Side-chain replacements in a nanobody against a DUF2283 protein

The target was the DUF2283 domain-containing protein from Microcella sp.

Target sequence: MDIQFDPEADAAYISLRGNESTYSHMVALDPESAGGMFNFDFDTDGLLMGVEILGARLLLHPDVLSASGGSAVSSGL

Starting nanobody, numbered sequentially along the chain: QVQLQESGGGLVQAGGSLRLSCAASGRTDSIRYVGWFRQAPGTEREFVAAIIWSGGSTYYADSVKGRFTISIDKAKNTVYLQMNSLKPEDTAVYYCAASVRDSGGNVGYYWGQGTQVTVSS

Predicted starting complex, target first:
Amino acid sequence: MDIQFDPEADAAYISLRGNESTYSHMVALDPESAGGMFNFDFDTDGLLMGVEILGARLLLHPDVLSASGGSAVSSGL
Amino acid sequence: QVQLQESGGGLVQAGGSLRLSCAASGRTDSIRYVGWFRQAPGTEREFVAAIIWSGGSTYYADSVKGRFTISIDKAKNTVYLQMNSLKPEDTAVYYCAASVRDSGGNVGYYWGQGTQVTVSS
């Protein structure tokens, strides 16, 4: 499991897949109910393979973003 | 891979309207959603609106709710941002971005080059 953060898109991706998972489809939560945009990716076996979070700086602790596998930038902290 | 082209920017007086277009080409069947972002000089890029490619669900930043409408024409692979009741604070370069799952199974983001919107008082 790893987290990648794209600071330009303010989007984080939590990967829950192995290397052989094959993407099937995405299910999005209602953004008003969730307080943000959460997209759930499922593989062809129906297993959850990832979670995308738009607005990641508002929804994830800064320590999580700075510890991500990507090159997260801890500006202003 | 996906290519995005914005158009429709320009100069408009406060209270006016513009419609931006984001035309997608390439592997558009891989698009998960398209979002609009904007950046004024000296500021960070700011989320504006997004639309889910398959289901058409939309999400808006609070600053534009009620004034901007995002929509999609899948037959043309084009996402629109209808901007009404424009304010000088809406002045920025507007970018569209697509969230795409690549052939290796990774999620990536493809960006257009931007279109300038200038709102004069």

Every structure described here, and every gain, loss or neutral effect, was a computational estimate rather than a measurement.

1. The starting design served as the reference, and its Ile52 was changed to Val. In CDR2, the isoleucine had packed against the target's Met26, Ala28 and Met37. The replacement produced about equivalent predicted binding, and the reference was kept. Valine reached only Met26, which suggested that the other contacts of this side chain contributed little here.

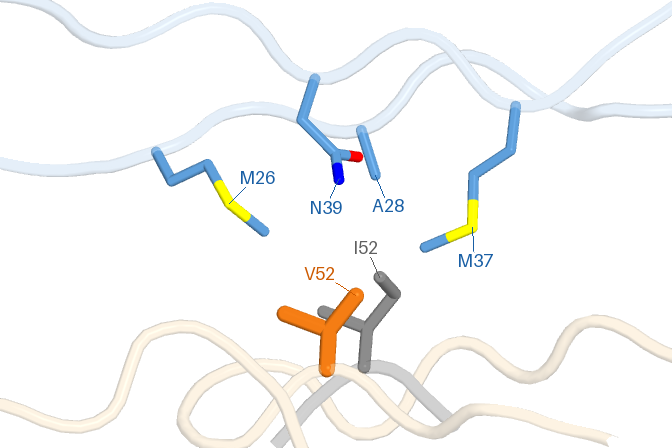
Ile52 to Val, with the old side chain in gray, the new one in orange, and target Met26, Ala28, Met37 and Asn39 in blue. Each close-up shows one of several predicted models, with close polar atoms joined by dashes; the text counts only contacts that most of the models share.

2. Ser99 to Thr, Arg101 to Leu and Tyr109 to Gly were combined in CDR3. The serine and tyrosine had hydrogen-bonded to target Glu52, and the tyrosine also lay against Asp6, Ala9 and Ala11. The arginine, though near the like charge of target Arg17, had formed a salt bridge with Asp41, hydrogen-bonded to Tyr13 and packed against Tyr23. When the variant was modeled, the complex was destabilized. No reliable binding geometry emerged, so the loss of these interactions was only a plausible cause.

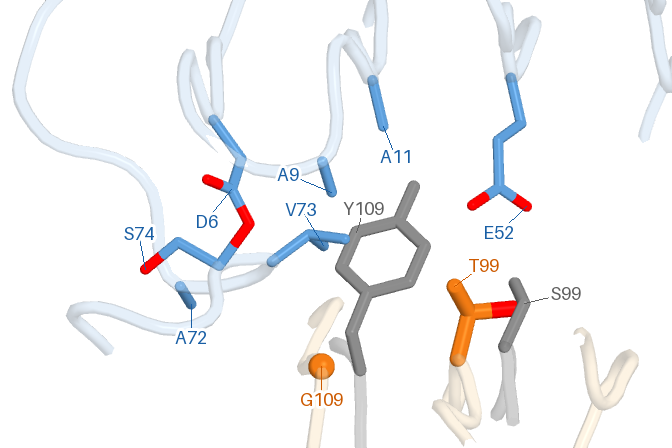
Tyr109 to Gly and Ser99 to Thr, with target residues including Asp6, Ala9, Ala11 and Glu52.

3. Ser99 to His, made alone, replaced a small CDR3 hydrogen-bond partner of target Glu52. The variant was predicted to lose affinity and could not be placed on the target with confidence. An imidazole ring may have been too bulky for the space that the hydroxyl occupied.

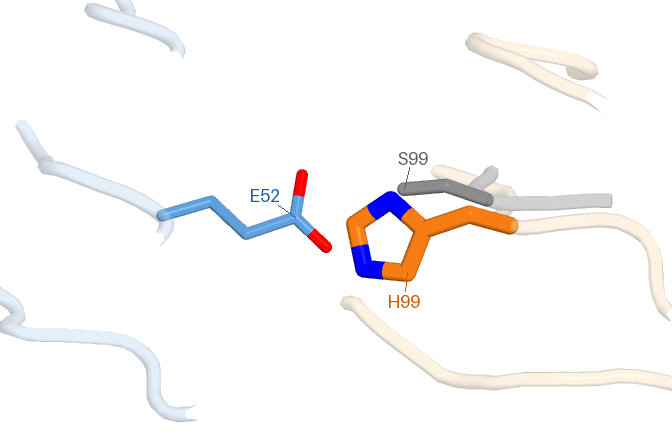
Ser99 to His beside target Glu52.

4. Arg101 to Asp, Gly105 to Gln and Asn106 to Gln altered CDR3. The arginine had engaged target Tyr13, Tyr23 and Asp41, while the glycine grazed Arg17 and the asparagine hydrogen-bonded to it. Compared with the reference, the set produced looser predicted binding. The new contacts were uncertain. A carboxylate facing Asp41 could have been repelled, but that replacement was not tested separately.

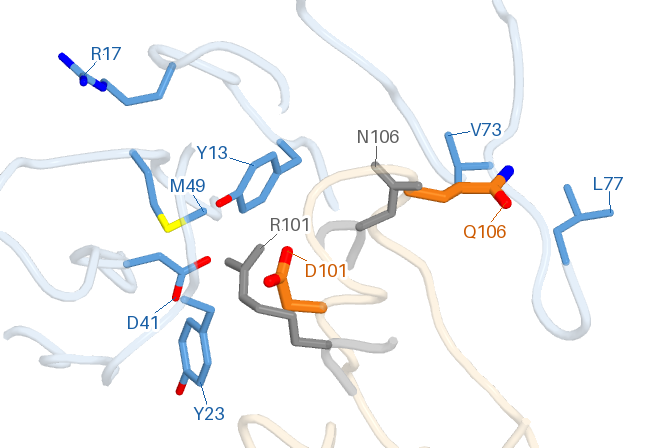
Arg101 to Asp and Asn106 to Gln, with target residues including Tyr13, Arg17, Tyr23 and Asp41.

5. Val107 to Leu lengthened a CDR3 side chain that rested on target Tyr13. The modeled complex was essentially unaffected, and valine was retained. Leucine lay against the same ring, so either aliphatic group appeared to supply adequate nonpolar contact.

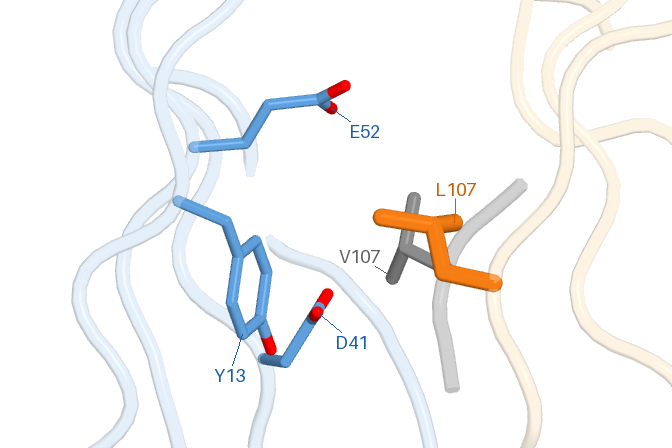
Val107 to Leu with target Tyr13, Asp41 and Glu52.

6. Tyr33 to Asp, Ala50 to Val and Val107 to Thr changed each of the three CDRs. The tyrosine had packed against target Met37 and Glu52, hydrogen-bonding to the latter; the alanine had met Met37, and the valine Tyr13. This variant was expected to lose affinity. Its position on the target was unresolved, although exchanging an aromatic donor for an acid beside Glu52 was a likely liability.

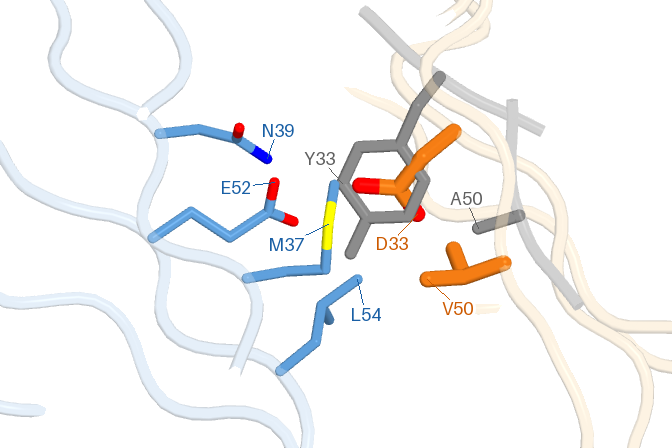
Tyr33 to Asp and Ala50 to Val with target Met37, Asn39, Glu52 and Leu54.

7. Arg32 to Phe in CDR1 accompanied Gly104 to Asp and Val107 to His in CDR3. The arginine had lain against target Met26 and formed salt bridges with Asp41 and Glu52; the glycine had brushed Arg17, and the valine had contacted Tyr13. Computed binding was looser than that of the reference, with no dependable arrangement of the complex. Removing a positive charge while adding a negative one may have suited the target's acidic residues poorly.

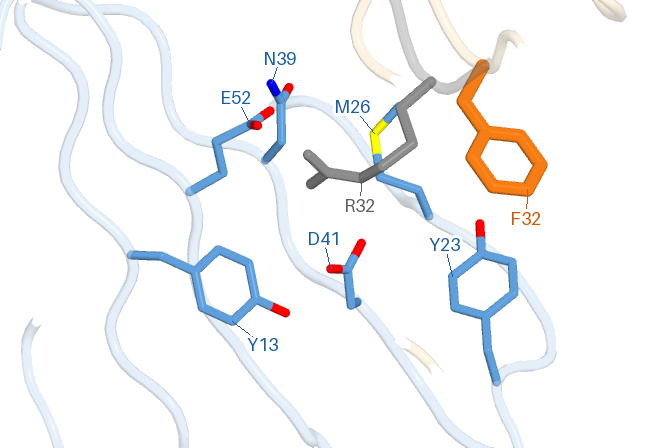
Arg32 to Phe, with target residues including Met26, Asp41 and Glu52.

8. Tyr59 to Leu replaced a CDR2 ring that had rested on target Pro31 and Met37. When it was modeled, the complex was greatly stabilized, and the variant became the reference. Leucine kept those neighbors and added Gly36. Elsewhere, binder Tyr33 gained contact with target Leu54, and binder Ser57 with Pro31. The smaller, branched side chain probably fitted this nonpolar patch better and let the surrounding surfaces settle together.

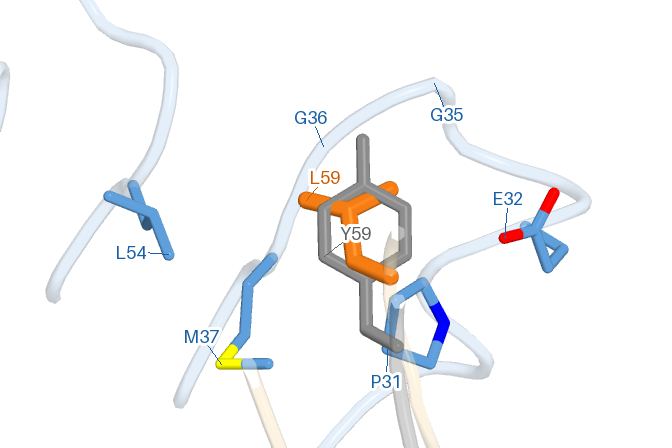
Tyr59 to Leu, with target residues including Pro31, Gly36, Met37 and Leu54.

9. Tyr33 to Trp, Asp102 to Ile and Tyr110 to Val were added to the Leu59 design. Tyr33 had contacted target Met37, Glu52 and Leu54, with a hydrogen bond to Glu52, whereas neither CDR3 residue had a consistent partner on the target. The variant was predicted to gain affinity, and all three replacements entered the reference. Tryptophan preserved the tyrosine's interactions, and Ile102 and Val110 still made no lasting contact. The backbone of binder Gly104 gained a hydrogen bond to target Arg17, while binder Arg101 lost its bond to Tyr13. The broader indole may have improved packing while still serving as a donor, but its share of the gain was not isolated.

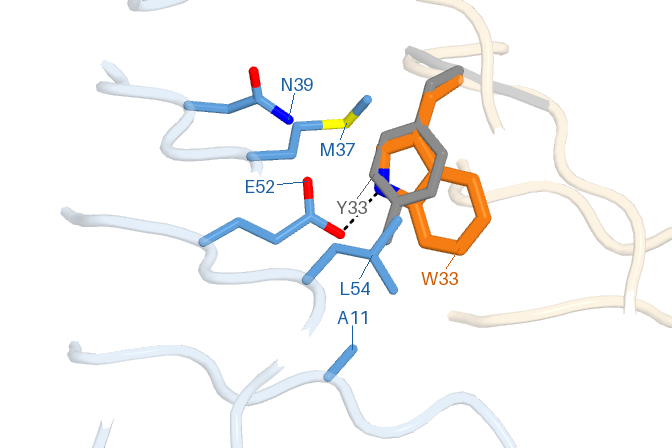
Tyr33 to Trp, with target residues including Met37, Glu52 and Leu54.

10. Leu59 to Val, Gly104 to Trp and Val107 to Lys were made together. The leucine had covered target Pro31, Gly36 and Met37, the glycine backbone had bonded to Arg17, and the valine had touched Tyr13. The combination produced far looser predicted binding. Val59 reached only Pro31, Trp104 lay against target Asn19 without the Arg17 bond, and Lys107 stayed on Tyr13; binder Ile52 picked up Met26. Reduced packing, the missing bond and the new charge could each have contributed.

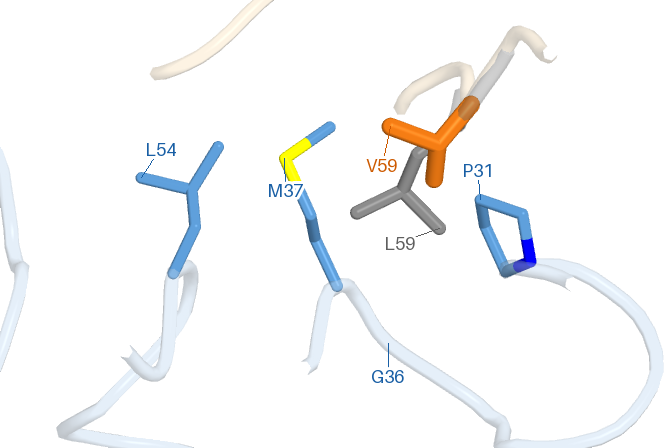
Leu59 to Val with target Pro31, Gly36, Met37 and Leu54.

11. Trp33 to Tyr and Leu59 to Tyr restored two starting residues, alongside Ile52 to Ser. In the reference, the tryptophan touched target Met37, Glu52 and Leu54, the leucine Pro31, Gly36 and Met37, and the isoleucine Ala28 and Met37. The modeled complex was strongly destabilized. Tyr33 kept the Glu52 hydrogen bond but left Met37, Tyr59 missed Gly36, and Ser52 found no stable partner. Binder Phe47 and Ser57 also parted from Leu54 and Pro31, respectively, suggesting a general loosening of the nonpolar interface.

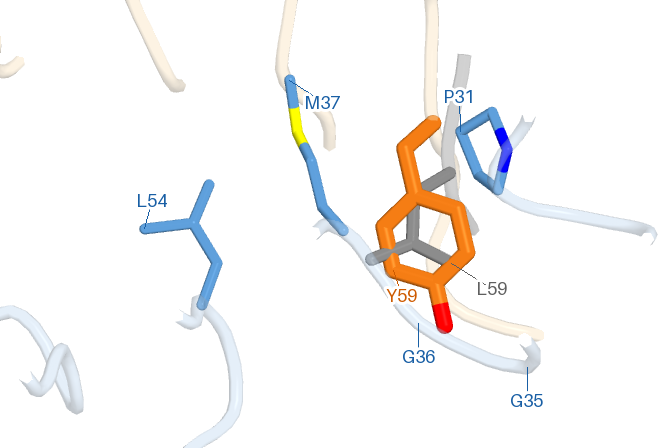
Leu59 to Tyr, with target residues including Pro31, Gly36 and Met37.

12. Trp33 to Gln, on its own, replaced the CDR1 indole that spanned target Met37, Glu52 and Leu54. The variant was predicted to lose much affinity. Glutamine still hydrogen-bonded to Glu52 but packed only against Leu54. Binder Ala50 gained contact with Met37, while binder Phe47 lost Leu54. A hydrogen bond apparently could not substitute for a broad aromatic surface.

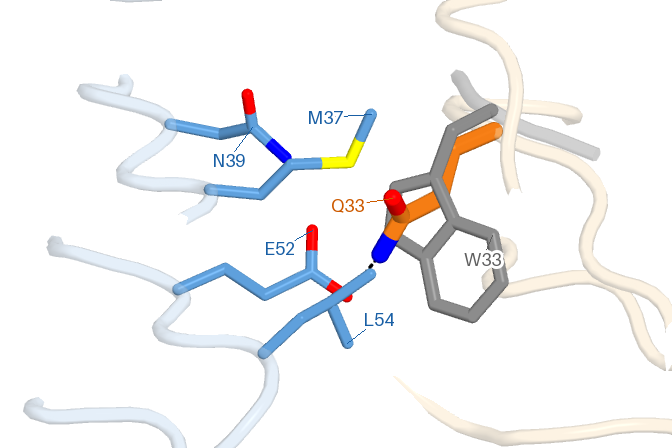
Trp33 to Gln with target Met37, Asn39, Glu52 and Leu54.

13. Trp33 to Phe, Gly104 to Leu and Tyr109 to Leu were combined. Both aromatic residues had hydrogen-bonded to target Glu52, and the glycine to Arg17; the tyrosine had also covered Asp6, Ala9 and Ala11. Relative to the reference, predicted binding was looser. Phe33 retained the tryptophan's packing partners, Leu104 only skimmed Arg17, and Leu109 kept just Asp6. The missing hydrogen bonds and reduced cover of the alanines offered a reasonable joint explanation.

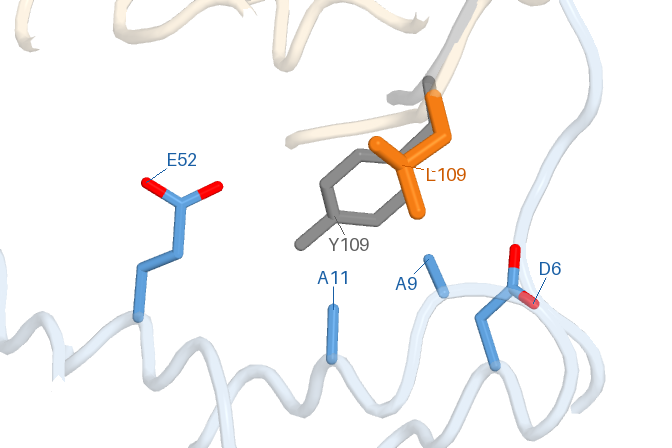
Tyr109 to Leu with target Asp6, Ala9, Ala11 and Glu52.

14. Asn106 to Gly removed a CDR3 side chain that, in this reference, only grazed target Arg17. Modeling left the complex about as stable as before, and the replacement was not adopted. Glycine made glancing contact with Tyr13 and Arg17. Binder Arg101 lost its salt bridge to target Asp41, which suggested that this pairing was not essential.

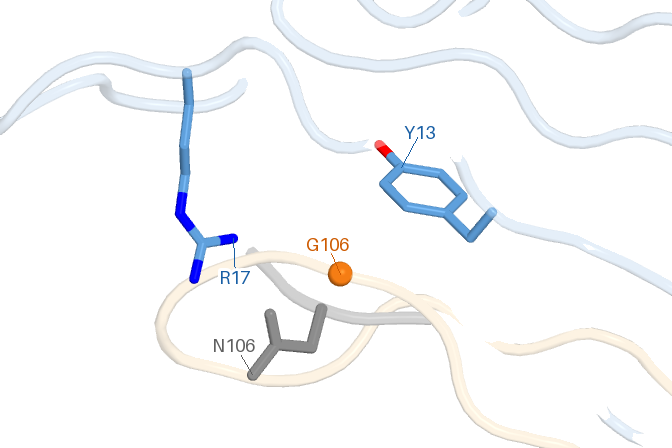
Asn106 to Gly with target Tyr13 and Arg17.

15. Val107 to Arg placed a long, charged side chain where valine had rested on target Tyr13. The variant was expected to lose affinity. Arginine also packed against Tyr13, so the contacts did not explain the decline. One possibility was the cost of partly shielding its charge from water.

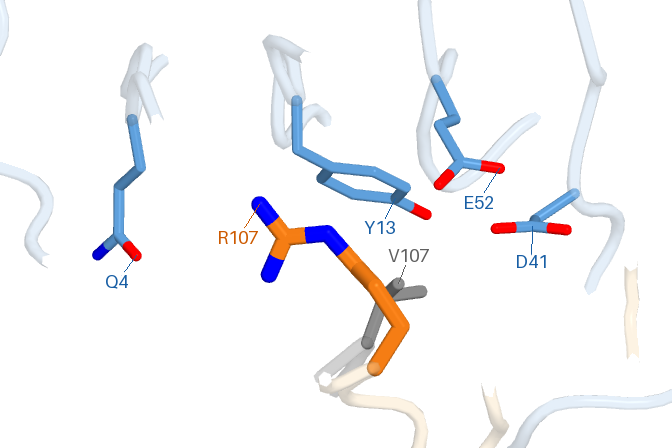
Val107 to Arg with target Gln4, Tyr13, Asp41 and Glu52.

16. Ala50 to Tyr enlarged a CDR2 residue that had only lightly touched target Met37 and Leu54. It produced much looser computed binding than the reference. The tyrosine hydrogen-bonded to target Asn39 and lay against Leu54, but the nanobody shifted. Its Trp33 and Ile52 left Met37 and Ala28, respectively, for Met26, and its Phe47 moved from Leu54 to Met37. The ring probably could not fit without displacing established packing.

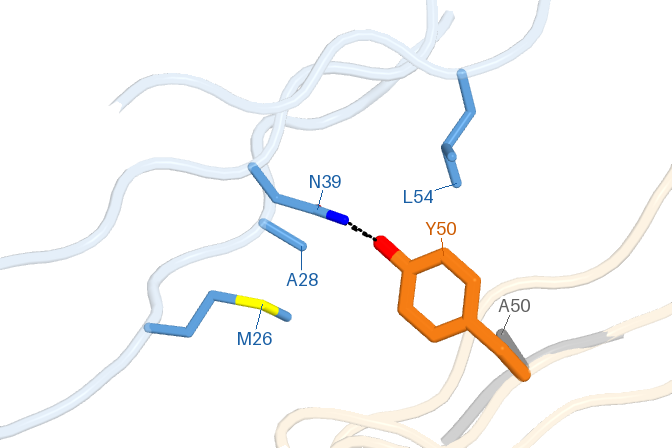
Ala50 to Tyr, with the old binder laid onto the new pose, beside target Met26, Ala28, Asn39 and Leu54.

17. Arg32 to His, Gly104 to Lys and Val107 to Thr were introduced together. The arginine had touched target Met26 and paired with Asp41 and Glu52, the glycine had bonded to Arg17, and the valine had met Tyr13. The stability of the modeled complex was little changed, and the reference stood. His32 hydrogen-bonded to the same acids and packed against Met26 and Asn39, Lys104 brushed Ser15, and Thr107 contacted Tyr13 and Glu52. Binder Ala50 gained Met37, and binder Arg101 lost its Asp41 salt bridge. Histidine's hydrogen bonds may have stood in for the arginine's ion pairs, although offsetting effects could not be excluded.

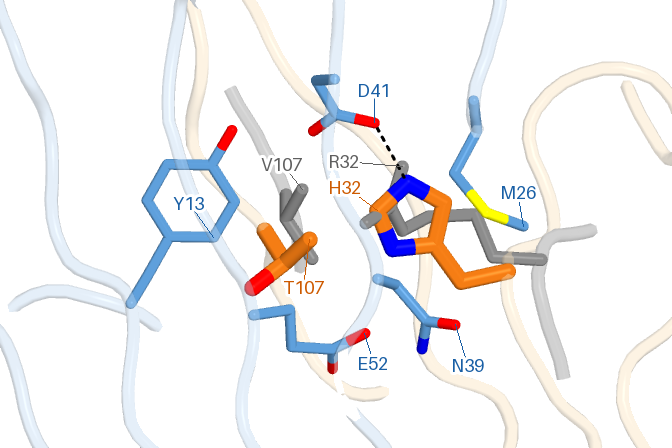
Arg32 to His and Val107 to Thr with target Tyr13, Met26, Asn39, Asp41 and Glu52.

18. Trp33 to Thr, Ile52 to Ser and Leu59 to Tyr changed residues that surrounded target Met37 and also reached Glu52, Ala28 and Pro31, respectively. A large loss of affinity was predicted. Thr33 touched only target Leu54, Ser52 scarcely reached Met37, and binder Phe47 lost Leu54. Tyr59 kept all of leucine's partners, including Gly36, so that contact alone did not ensure a favorable result. The shortened side chains probably left Met37 and Glu52 poorly engaged, and the tyrosine may have added to the cost.

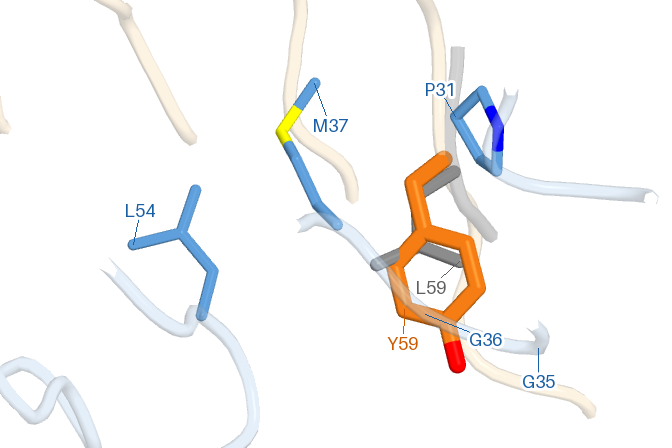
Leu59 to Tyr with target Pro31, Gly35, Gly36, Met37 and Leu54.

19. Tyr109 to Phe removed only the hydroxyl from a CDR3 residue that hydrogen-bonded to target Glu52 and covered Asp6, Ala9 and Ala11. Compared with the reference, it produced looser predicted binding. Phenylalanine preserved the packing but lacked the bond, implying that the hydroxyl's interaction with Glu52 mattered in its own right.

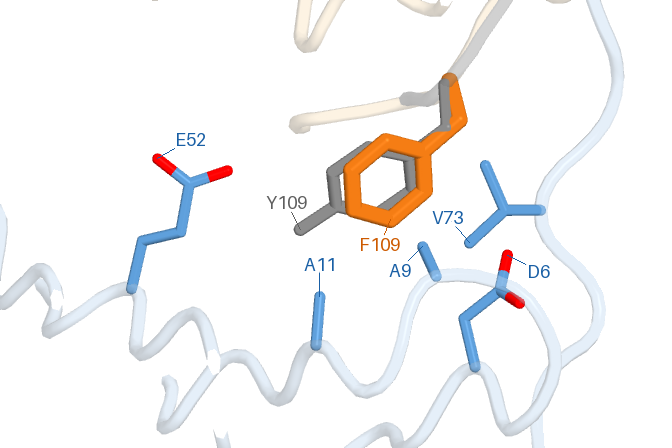
Tyr109 to Phe, with target residues including Asp6, Ala9, Ala11 and Glu52.

The best design overall was variant 9, which carried Tyr33 to Trp, Tyr59 to Leu, Asp102 to Ile and Tyr110 to Val. It was predicted to bind far better than the starting nanobody, and its interface was modeled with confidence.

Final sequence: QVQLQESGGGLVQAGGSLRLSCAASGRTDSIRWVGWFRQAPGTEREFVAAIIWSGGSTLYADSVKGRFTISIDKAKNTVYLQMNSLKPEDTAVYYCAASVRISGGNVGYVWGQGTQVTVSS

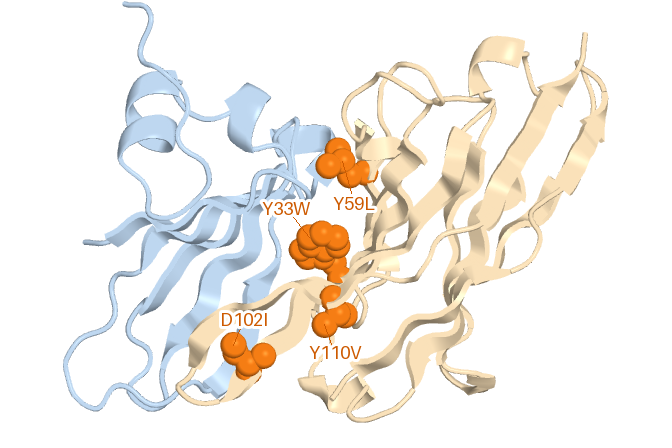
The whole final complex, with the target in pale blue, the binder in pale orange and the side chains that differ from the start as orange spheres.

The predictions favored close nonpolar packing around target Pro31, Met37 and Leu54, together with hydrogen-bond donors directed at target Glu52. In the binder, this meant leucine at 59, the clearest single gain, and aromatic donors at 33 and 109, with tryptophan and tyrosine in the best design. Small residues were preferred at 50 and 99, and an uncharged side chain of modest size at 107. Position 52 accepted isoleucine or valine, and position 32 appeared to suit a donor to target Asp41 and Glu52. The binder's framework completed the interface, although it was never varied: Phe37, Arg45 and Trp111 met the target loop bearing Glu8 and Ala9, and Phe47 met Leu54.

The predictions disfavored bulky rings at binder positions 50 and 99, glutamine at 33, arginine at 107 and loss of the hydroxyl at 109. Acids at 33 or 101, phenylalanine at 32 and serine at 52 also accompanied predicted losses, but they were tested only in combinations, so the case against them was less certain.